Side-chain replacements in a minibinder for a Gemmatimonas blue copper protein

The target is a blue (type 1) copper domain-containing protein from Gemmatimonas: MRFAQSLCPLAAVLLSLSPAHAARSQAAAPAKPAVAAAAAKPALNANRVTYVAVSGVDYNFTAPDQVPAGVVAFNLTNAGADLHALALLELPANHTLREFLDMYHSKGIIPPWMPTLGQTGPIAPNQEAFLTVRMKPGRYILACMIPARDGRAHTEKGMVKMITVK

The starting design is a 73-residue minibinder: MTKEEIEKAIEESKEYIRKYLDKKPLLKIKQIALFVFVKHPELVNSYEEVKEILFEKEKEYGGFRKFRKFFYS

Structure prediction before any mutation:
Amino acid sequence: MRFAQSLCPLAAVLLSLSPAHAARSQAAAPAKPAVAAAAAKPALNANRVTYVAVSGVDYNFTAPDQVPAGVVAFNLTNAGADLHALALLELPANHTLREFLDMYHSKGIIPPWMPTLGQTGPIAPNQEAFLTVRMKPGRYILACMIPARDGRAHTEKGMVKMITVK
Amino acid sequence: MTKEEIEKAIEESKEYIRKYLDKKPLLKIKQIALFVFVKHPELVNSYEEVKEILFEKEKEYGGFRKFRKFFYS
Repeated sequence: MRFAQSLCPLAAVLLSLSPAHAARSQAAAPAKPAVAAAAAKPALNANRVTYVAVSGVDYNFTAPDQVPAGVVAFNLTNAGADLHALALLELPANHTLREFLDMYHSKGIIPPWMPTLGQTGPIAPNQEAFLTVRMKPGRYILACMIPARDGRAHTEKGMVKMITVK
Repeated sequence: MTKEEIEKAIEESKEYIRKYLDKKPLLKIKQIALFVFVKHPELVNSYEEVKEILFEKEKEYGGFRKFRKFFYS
């Protein structure tokens, strides 16, 4: 985000002195360094591929909450100590994450109303994997379906994240 | 990794997999294959081969319902 367009342009500190402005805005900052480095550039997505970093730890995913529709390349990295994998499932509007988790944890079933778009294989700590899919607008679940050493699925330990594709 | 080494790892994982199937009887082979790597994380690069071997055994047993008995033998 190059400038938080709503209210953001404001949360920085400046060096210059200004008479009344300096008094009330010790944090006011006009110039920004490195303009282009922060924002996702349209040119980086000219072929409409969105790159999404997914970091797995024991037992959580860190990933953006919202992803643009189109071709999405998920790059899973394993920053934990266990094996991890990424499964990508579509969550239809008329169903809930809880319904999925209840069926999966109790019966080992991925519900028939929940399409699987793809999954990586397991990766070791400090390894990475890629999963590239075409995604339409909707809700999706990132899940790690690897069982832990104690026999519980990583989803039972909380390794599931809902994301929105718009 | 040789097929024989992978088959040995699957055999060594049977008791562990069986305990899961007792609670989650409808696990699919893709999920069952992941259980091998809990006992044998060194095989992580062989996931596709593990899946292939399990699918071959399912075919030999005549379908998934019969194949599940493999884990109780």

The site is mostly loops, comprising target residues L83, G108 and I109, G121 to A124, M145 to G151, and A153. The target's helices add Y104 to K107 and E156, and its strands add Q119 and Q127.

All structures and binding outcomes here are computed predictions, and none has been measured in an assay. Each trial makes one or more replacements in the parent, the best binder so far, and is compared with it.

1. Q: In which direction do K30D, L34D, F37I and F64L move binding? A: Predicted binding improves, and this variant becomes the parent. The start has no reliable placement on the target. Now binder D30 hydrogen-bonds to target Q119, while binder D34 and I37 rest against target I146 and P122, respectively. Binder L64 makes no lasting contact. With four simultaneous changes, none can take the credit.

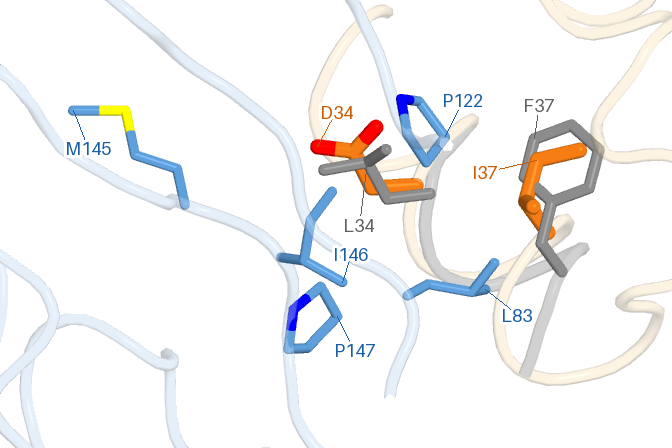
L34D and F37I near target P122 and I146, with the old binder overlaid on the new pose, old side chains gray, new ones orange and target residues blue. The close-ups each come from a single predicted structure, whose polar contacts are dashed; the text counts only contacts that most of the models share.

2. Q: Is V38D likely to gain or lose affinity? A: Probably neither: predicted affinity holds, and the parent stays. The binder sits differently, however. Its V38 lies against target P147 and R149, whereas D38 meets target T96 and L97 and hydrogen-bonds to the backbone of L97 and R98. This says little about whether aspartate suits the original spot.

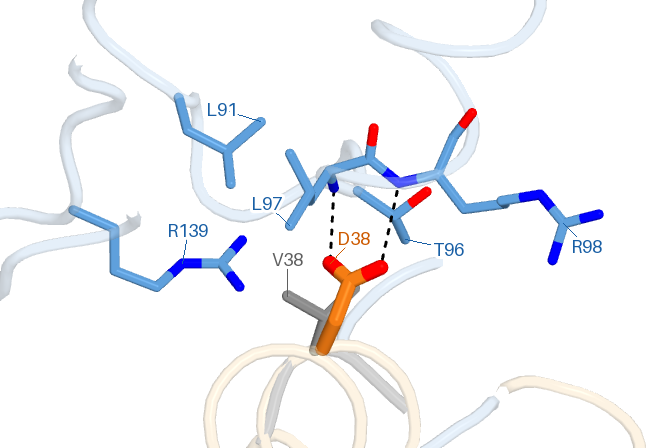
V38D near target T96, L97 and R98, with the old binder overlaid on the new pose.

3. Q: Would ordering Q31A, F35L, V44S and E48Q give me a better binder? A: No, it is predicted to be far worse, with no dependable pose. In the parent, Q31 hydrogen-bonds to the target's G108 backbone, F35 covers target P147, and V44 nestles among target L83, P122 and I123. Binder E48 has no stable contact. Trimming three contacting side chains together plausibly removes too much.

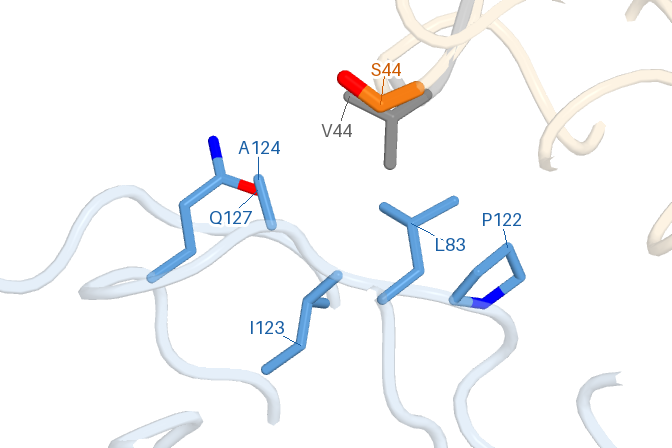
V44S near target L83, P122 and I123, with the variant overlaid on the parent's pose.

4. Q: Can L27D, F35L, N45S and Y72F be regarded as beneficial? A: No, the set is predicted to be highly detrimental, leaving the binder's placement uncertain. Of these parent residues, only F35 has a substantial contact, with target P147, while N45 just brushes target Q127. Those contacts alone do not explain so large a loss.

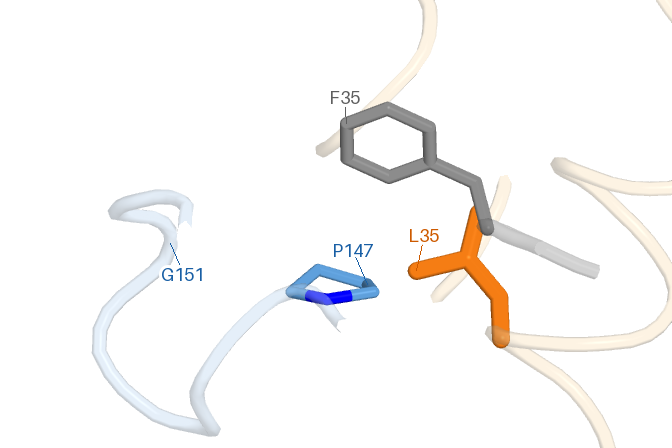
F35L beside target P147 and G151.

5. Q: How would D34N change the interaction? A: It is predicted to change little, so the parent stays. Both side chains lie against target I146. They are similar in size and both polar, which suggests that the negative charge itself matters little here.

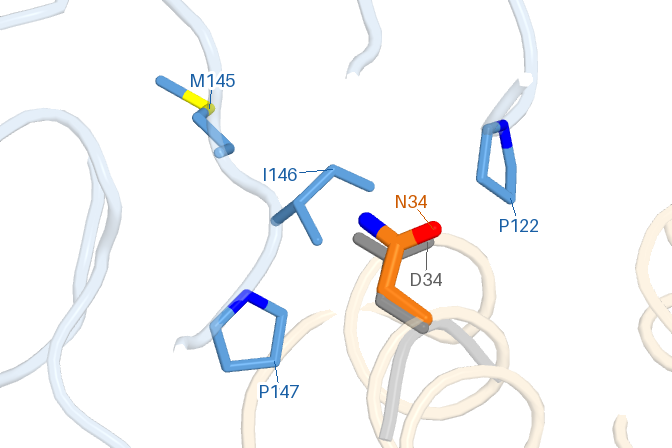
D34N beside target P122, M145, I146 and P147.

6. Q: How do Q31K, I32K, V38A and N45G alter the interaction? A: The modelled interaction is greatly diminished, and no clear pose emerges. The set disturbs binder Q31's hydrogen bond to target G108 and shrinks binder V38, the partner of target P147 and R149. Either could matter, as could the added positive charge. Binder I32 and N45 have little or no target contact to lose.

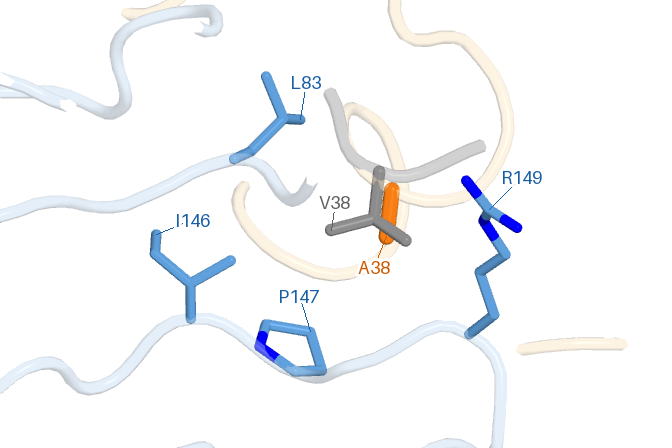
V38A beside target L83, I146, P147 and R149.

7. Q: Which way does binding move with D34L? A: Predicted binding goes up, and this is the new parent. Binder D34 contacts only target I146, while leucine, also the starting residue here, reaches target P122, M145, I146 and P147. This nonpolar patch probably prefers a hydrocarbon side chain, which would explain why merely removing the charge with asparagine does little.

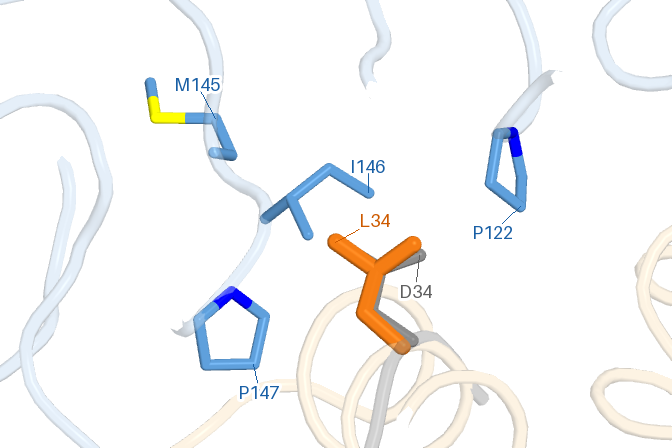
D34L beside target P122, M145, I146 and P147.

8. Q: Should L34Y gain or lose affinity? A: It is expected to lose affinity, so leucine stays. Tyrosine keeps target P122, M145 and I146, adds A85 and hydrogen-bonds to the target's T120 backbone, but gives up P147. The larger, rigid ring may fit the patch less well, and a new hydrogen bond need not compensate.

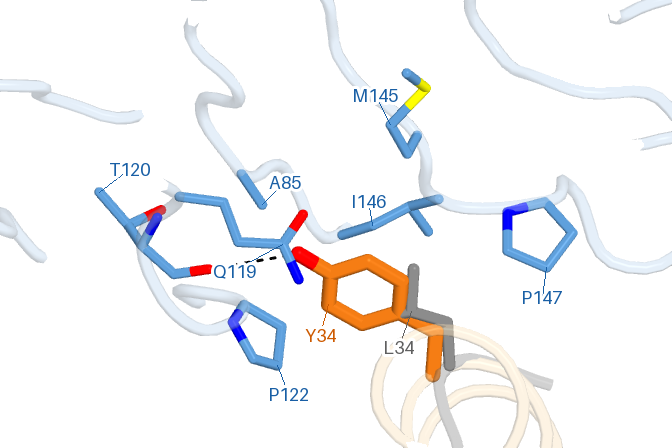
L34Y among target A85, T120, P122, M145, I146 and P147.

9. Q: Would Y16A, Y20Q, L27S and E48D make a better binder to order? A: No, the prediction is far worse, without a trustworthy pose. In the parent, Y16 hydrogen-bonds to the target's A148 backbone and Y20 leans on target G151, while binder L27 and E48 offer little or no contact. Losing both rings from helix 1 is a plausible cause, though neither is tested alone.

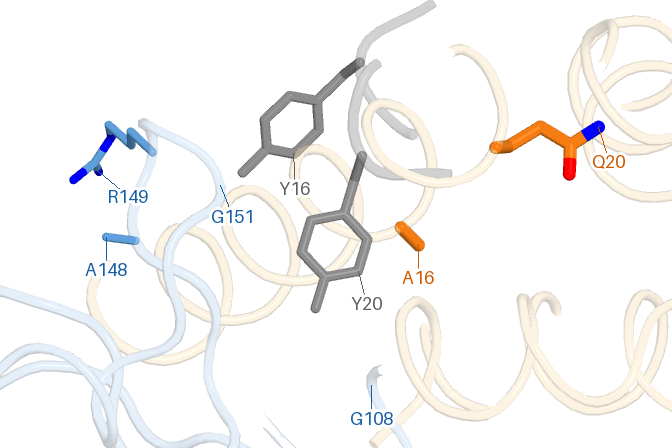
Y20Q and Y16A near target A148, R149 and G151, with the variant overlaid on the parent's pose.

10. Q: Is F35V beneficial for engaging the target? A: No, it is predicted to be detrimental. Valine still touches target P147, but binder Q31 loses its hydrogen bond to target G108. New contacts from binder Y20 to target P147 and binder K24 to target K107 do not make up the difference. A small branched group may cover proline less well than a ring does.

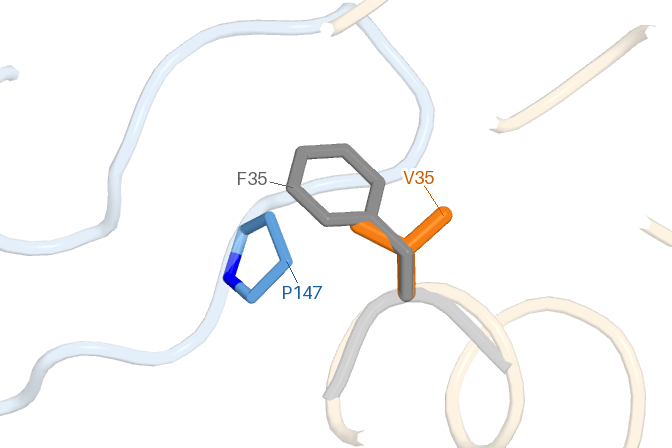
F35V beside target P147, with the old binder overlaid on the new pose.

11. Q: What would L27Y, S46D, Y47V and E48N do to the interaction? A: They are predicted to weaken it severely, and the binder cannot be placed reliably. The parent's Y47 lies over target G121 and P122, whereas the other three make scant contact or none. Valine's shorter reach is a reasonable suspect, but this set does not isolate it.

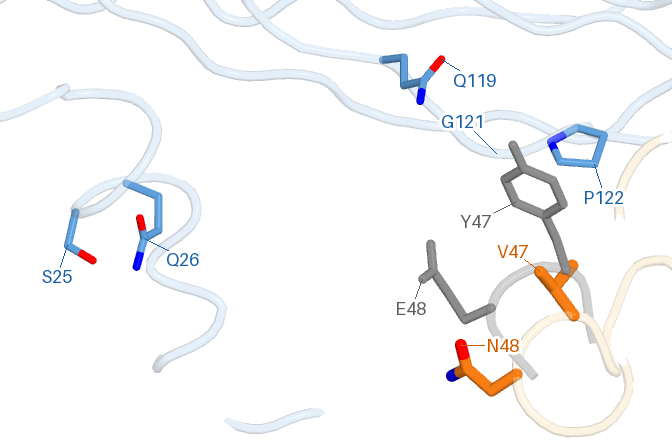
Y47V and E48N with target Q119, G121 and P122.

12. Q: How does F35L alone alter the interaction? A: The predicted interaction is diminished. Leucine keeps the contact with target P147, and binder Y20 joins it there, so being hydrophobic seems insufficient at position 35. This replacement may account for part of the larger losses in trials 3 and 4.

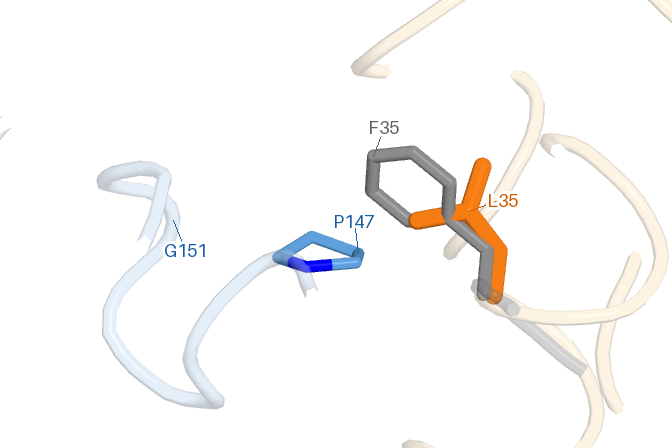
F35L next to target P147 and G151.

13. Q: In which direction does F35Q shift binding? A: Predicted binding deteriorates. Glutamine still meets target P147, but binder Y16 and Q31 lose their hydrogen bonds to the target backbone at A148 and G108. A flexible polar side chain is probably a poor substitute for a flat ring against proline.

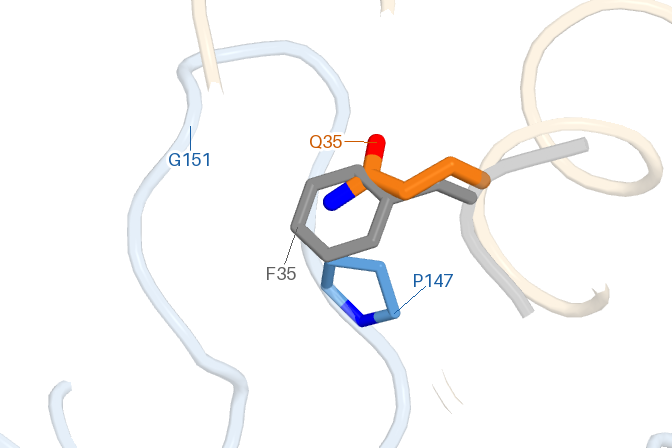
F35Q next to target P147 and G151.

14. Q: Is K23Y likely to raise or lower affinity? A: Predicted affinity falls sharply, and no convincing pose remains. Binder K23, in helix 1, only grazes target S106, so the contacts do not explain this result.

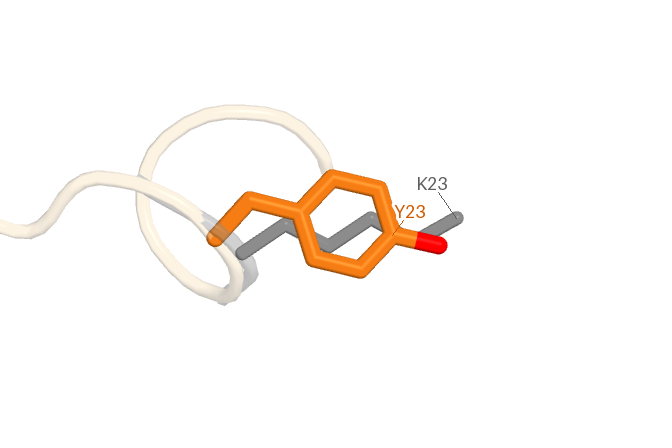
K23Y overlaid on the parent's pose, with no target residue close enough to draw.

15. Q: Would I get a better binder by ordering Y16H, R18K, L34N and N45G? A: No, it is computed to be far worse, with its placement unresolved. Trials 5 and 7 suggest that asparagine serves the patch around target I146 less well than leucine. Binder Y16's bond to target A148 is also at stake, while binder R18 and N45 have little or no contact. The blame cannot be divided.

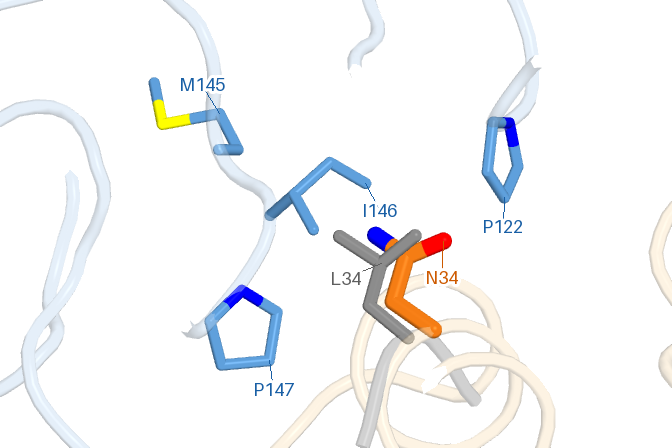
L34N beside target P122, M145, I146 and P147.

16. Q: Can Y47S be counted as beneficial? A: No, it is predicted to be strongly detrimental. Binder Y47 reaches from helix 3 to target G121 and P122, whereas serine holds no consistent contact. Glycine leaves the target backbone exposed, and a broad ring probably covers that surface in a way serine cannot.

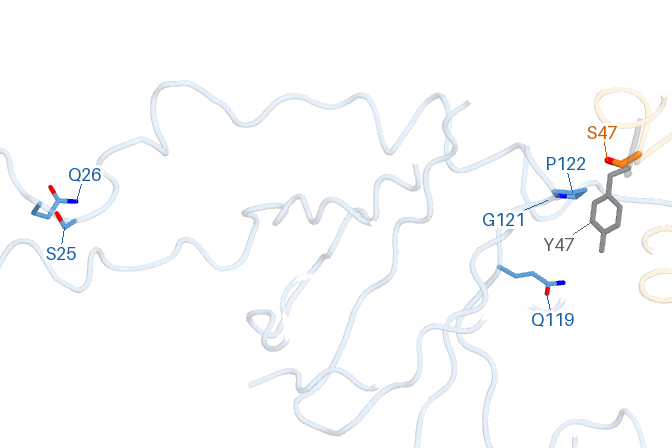
Y47S with target Q119, G121 and P122.

17. Q: How would F35Y affect the interaction? A: The predicted strength is about the same, and the parent stays. Tyrosine keeps the contact with target P147, although binder Y16 loses its hydrogen bond to target A148. Set beside valine, leucine and glutamine, this suggests that the aromatic ring is what counts at position 35.

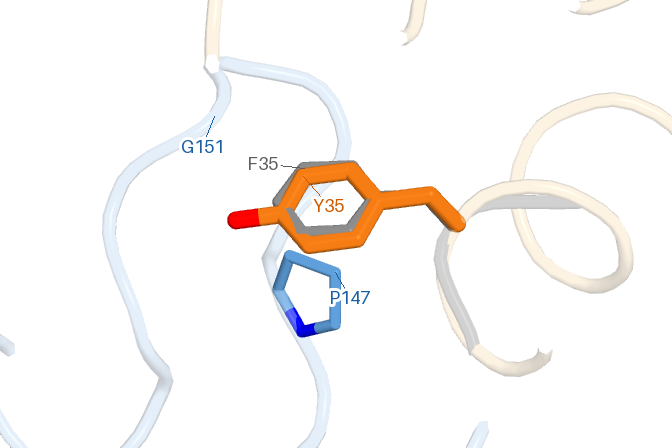
F35Y next to target P147 and G151.

18. Q: How does L26G alter the interaction? A: The predicted interaction is enhanced, and the replacement is kept. Binder L26, in a loop, rests on target I109. Glycine trades that for a backbone-to-backbone hydrogen bond with target K107, which binder K24 now also contacts. Glycine's small size and flexibility may let the two backbones approach.

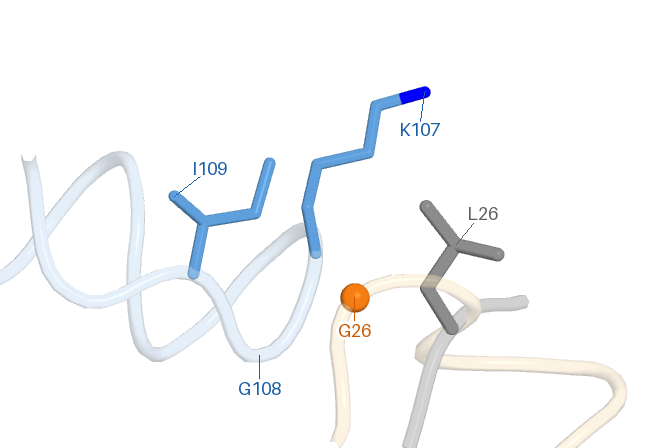
L26G beside target K107, G108 and I109.

The best design overall comes from trial 18, carries L26G, K30D, F37I and F64L, and is predicted to bind far better than the start: MTKEEIEKAIEESKEYIRKYLDKKPGLKIDQIALFVIVKHPELVNSYEEVKEILFEKEKEYGGLRKFRKFFYS

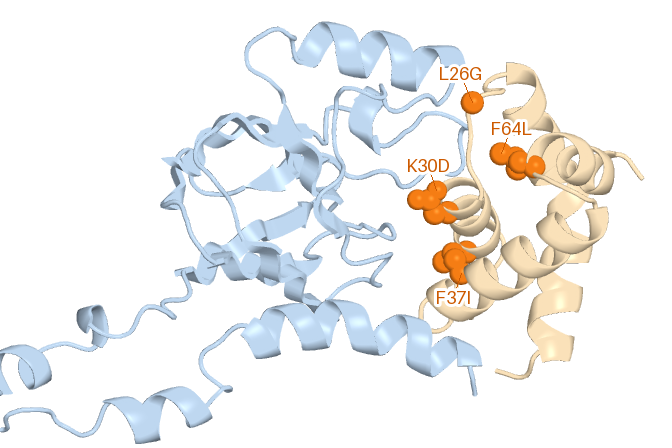
The whole final complex, with the target pale blue, the binder pale orange and side chains that differ from the start as orange spheres.

What does this target want? The predictions favor nonpolar coverage of its loops around P122 and P147. In the confidently modelled final interface, binder L34 spans both prolines along with target M145 and I146. Binder position 35 does best with phenylalanine or tyrosine against target P147, and Y47 supplies a ring over target G121 and P122. Binder I37, V38 and V44 extend this hydrophobic surface, though their individual requirements are less certain.

Around that core, the predictions favor glycine at binder position 26, bonded to the target's K107 backbone. Binder Q31 bonds to the target's G108 backbone, K24 forms a salt bridge with target E156, and binder Y20 and P25 touch target G151 and K107, respectively. The predictions argue against aspartate, asparagine or tyrosine at binder position 34, the nonaromatic residues tried at 35, serine at 47 and tyrosine at 23.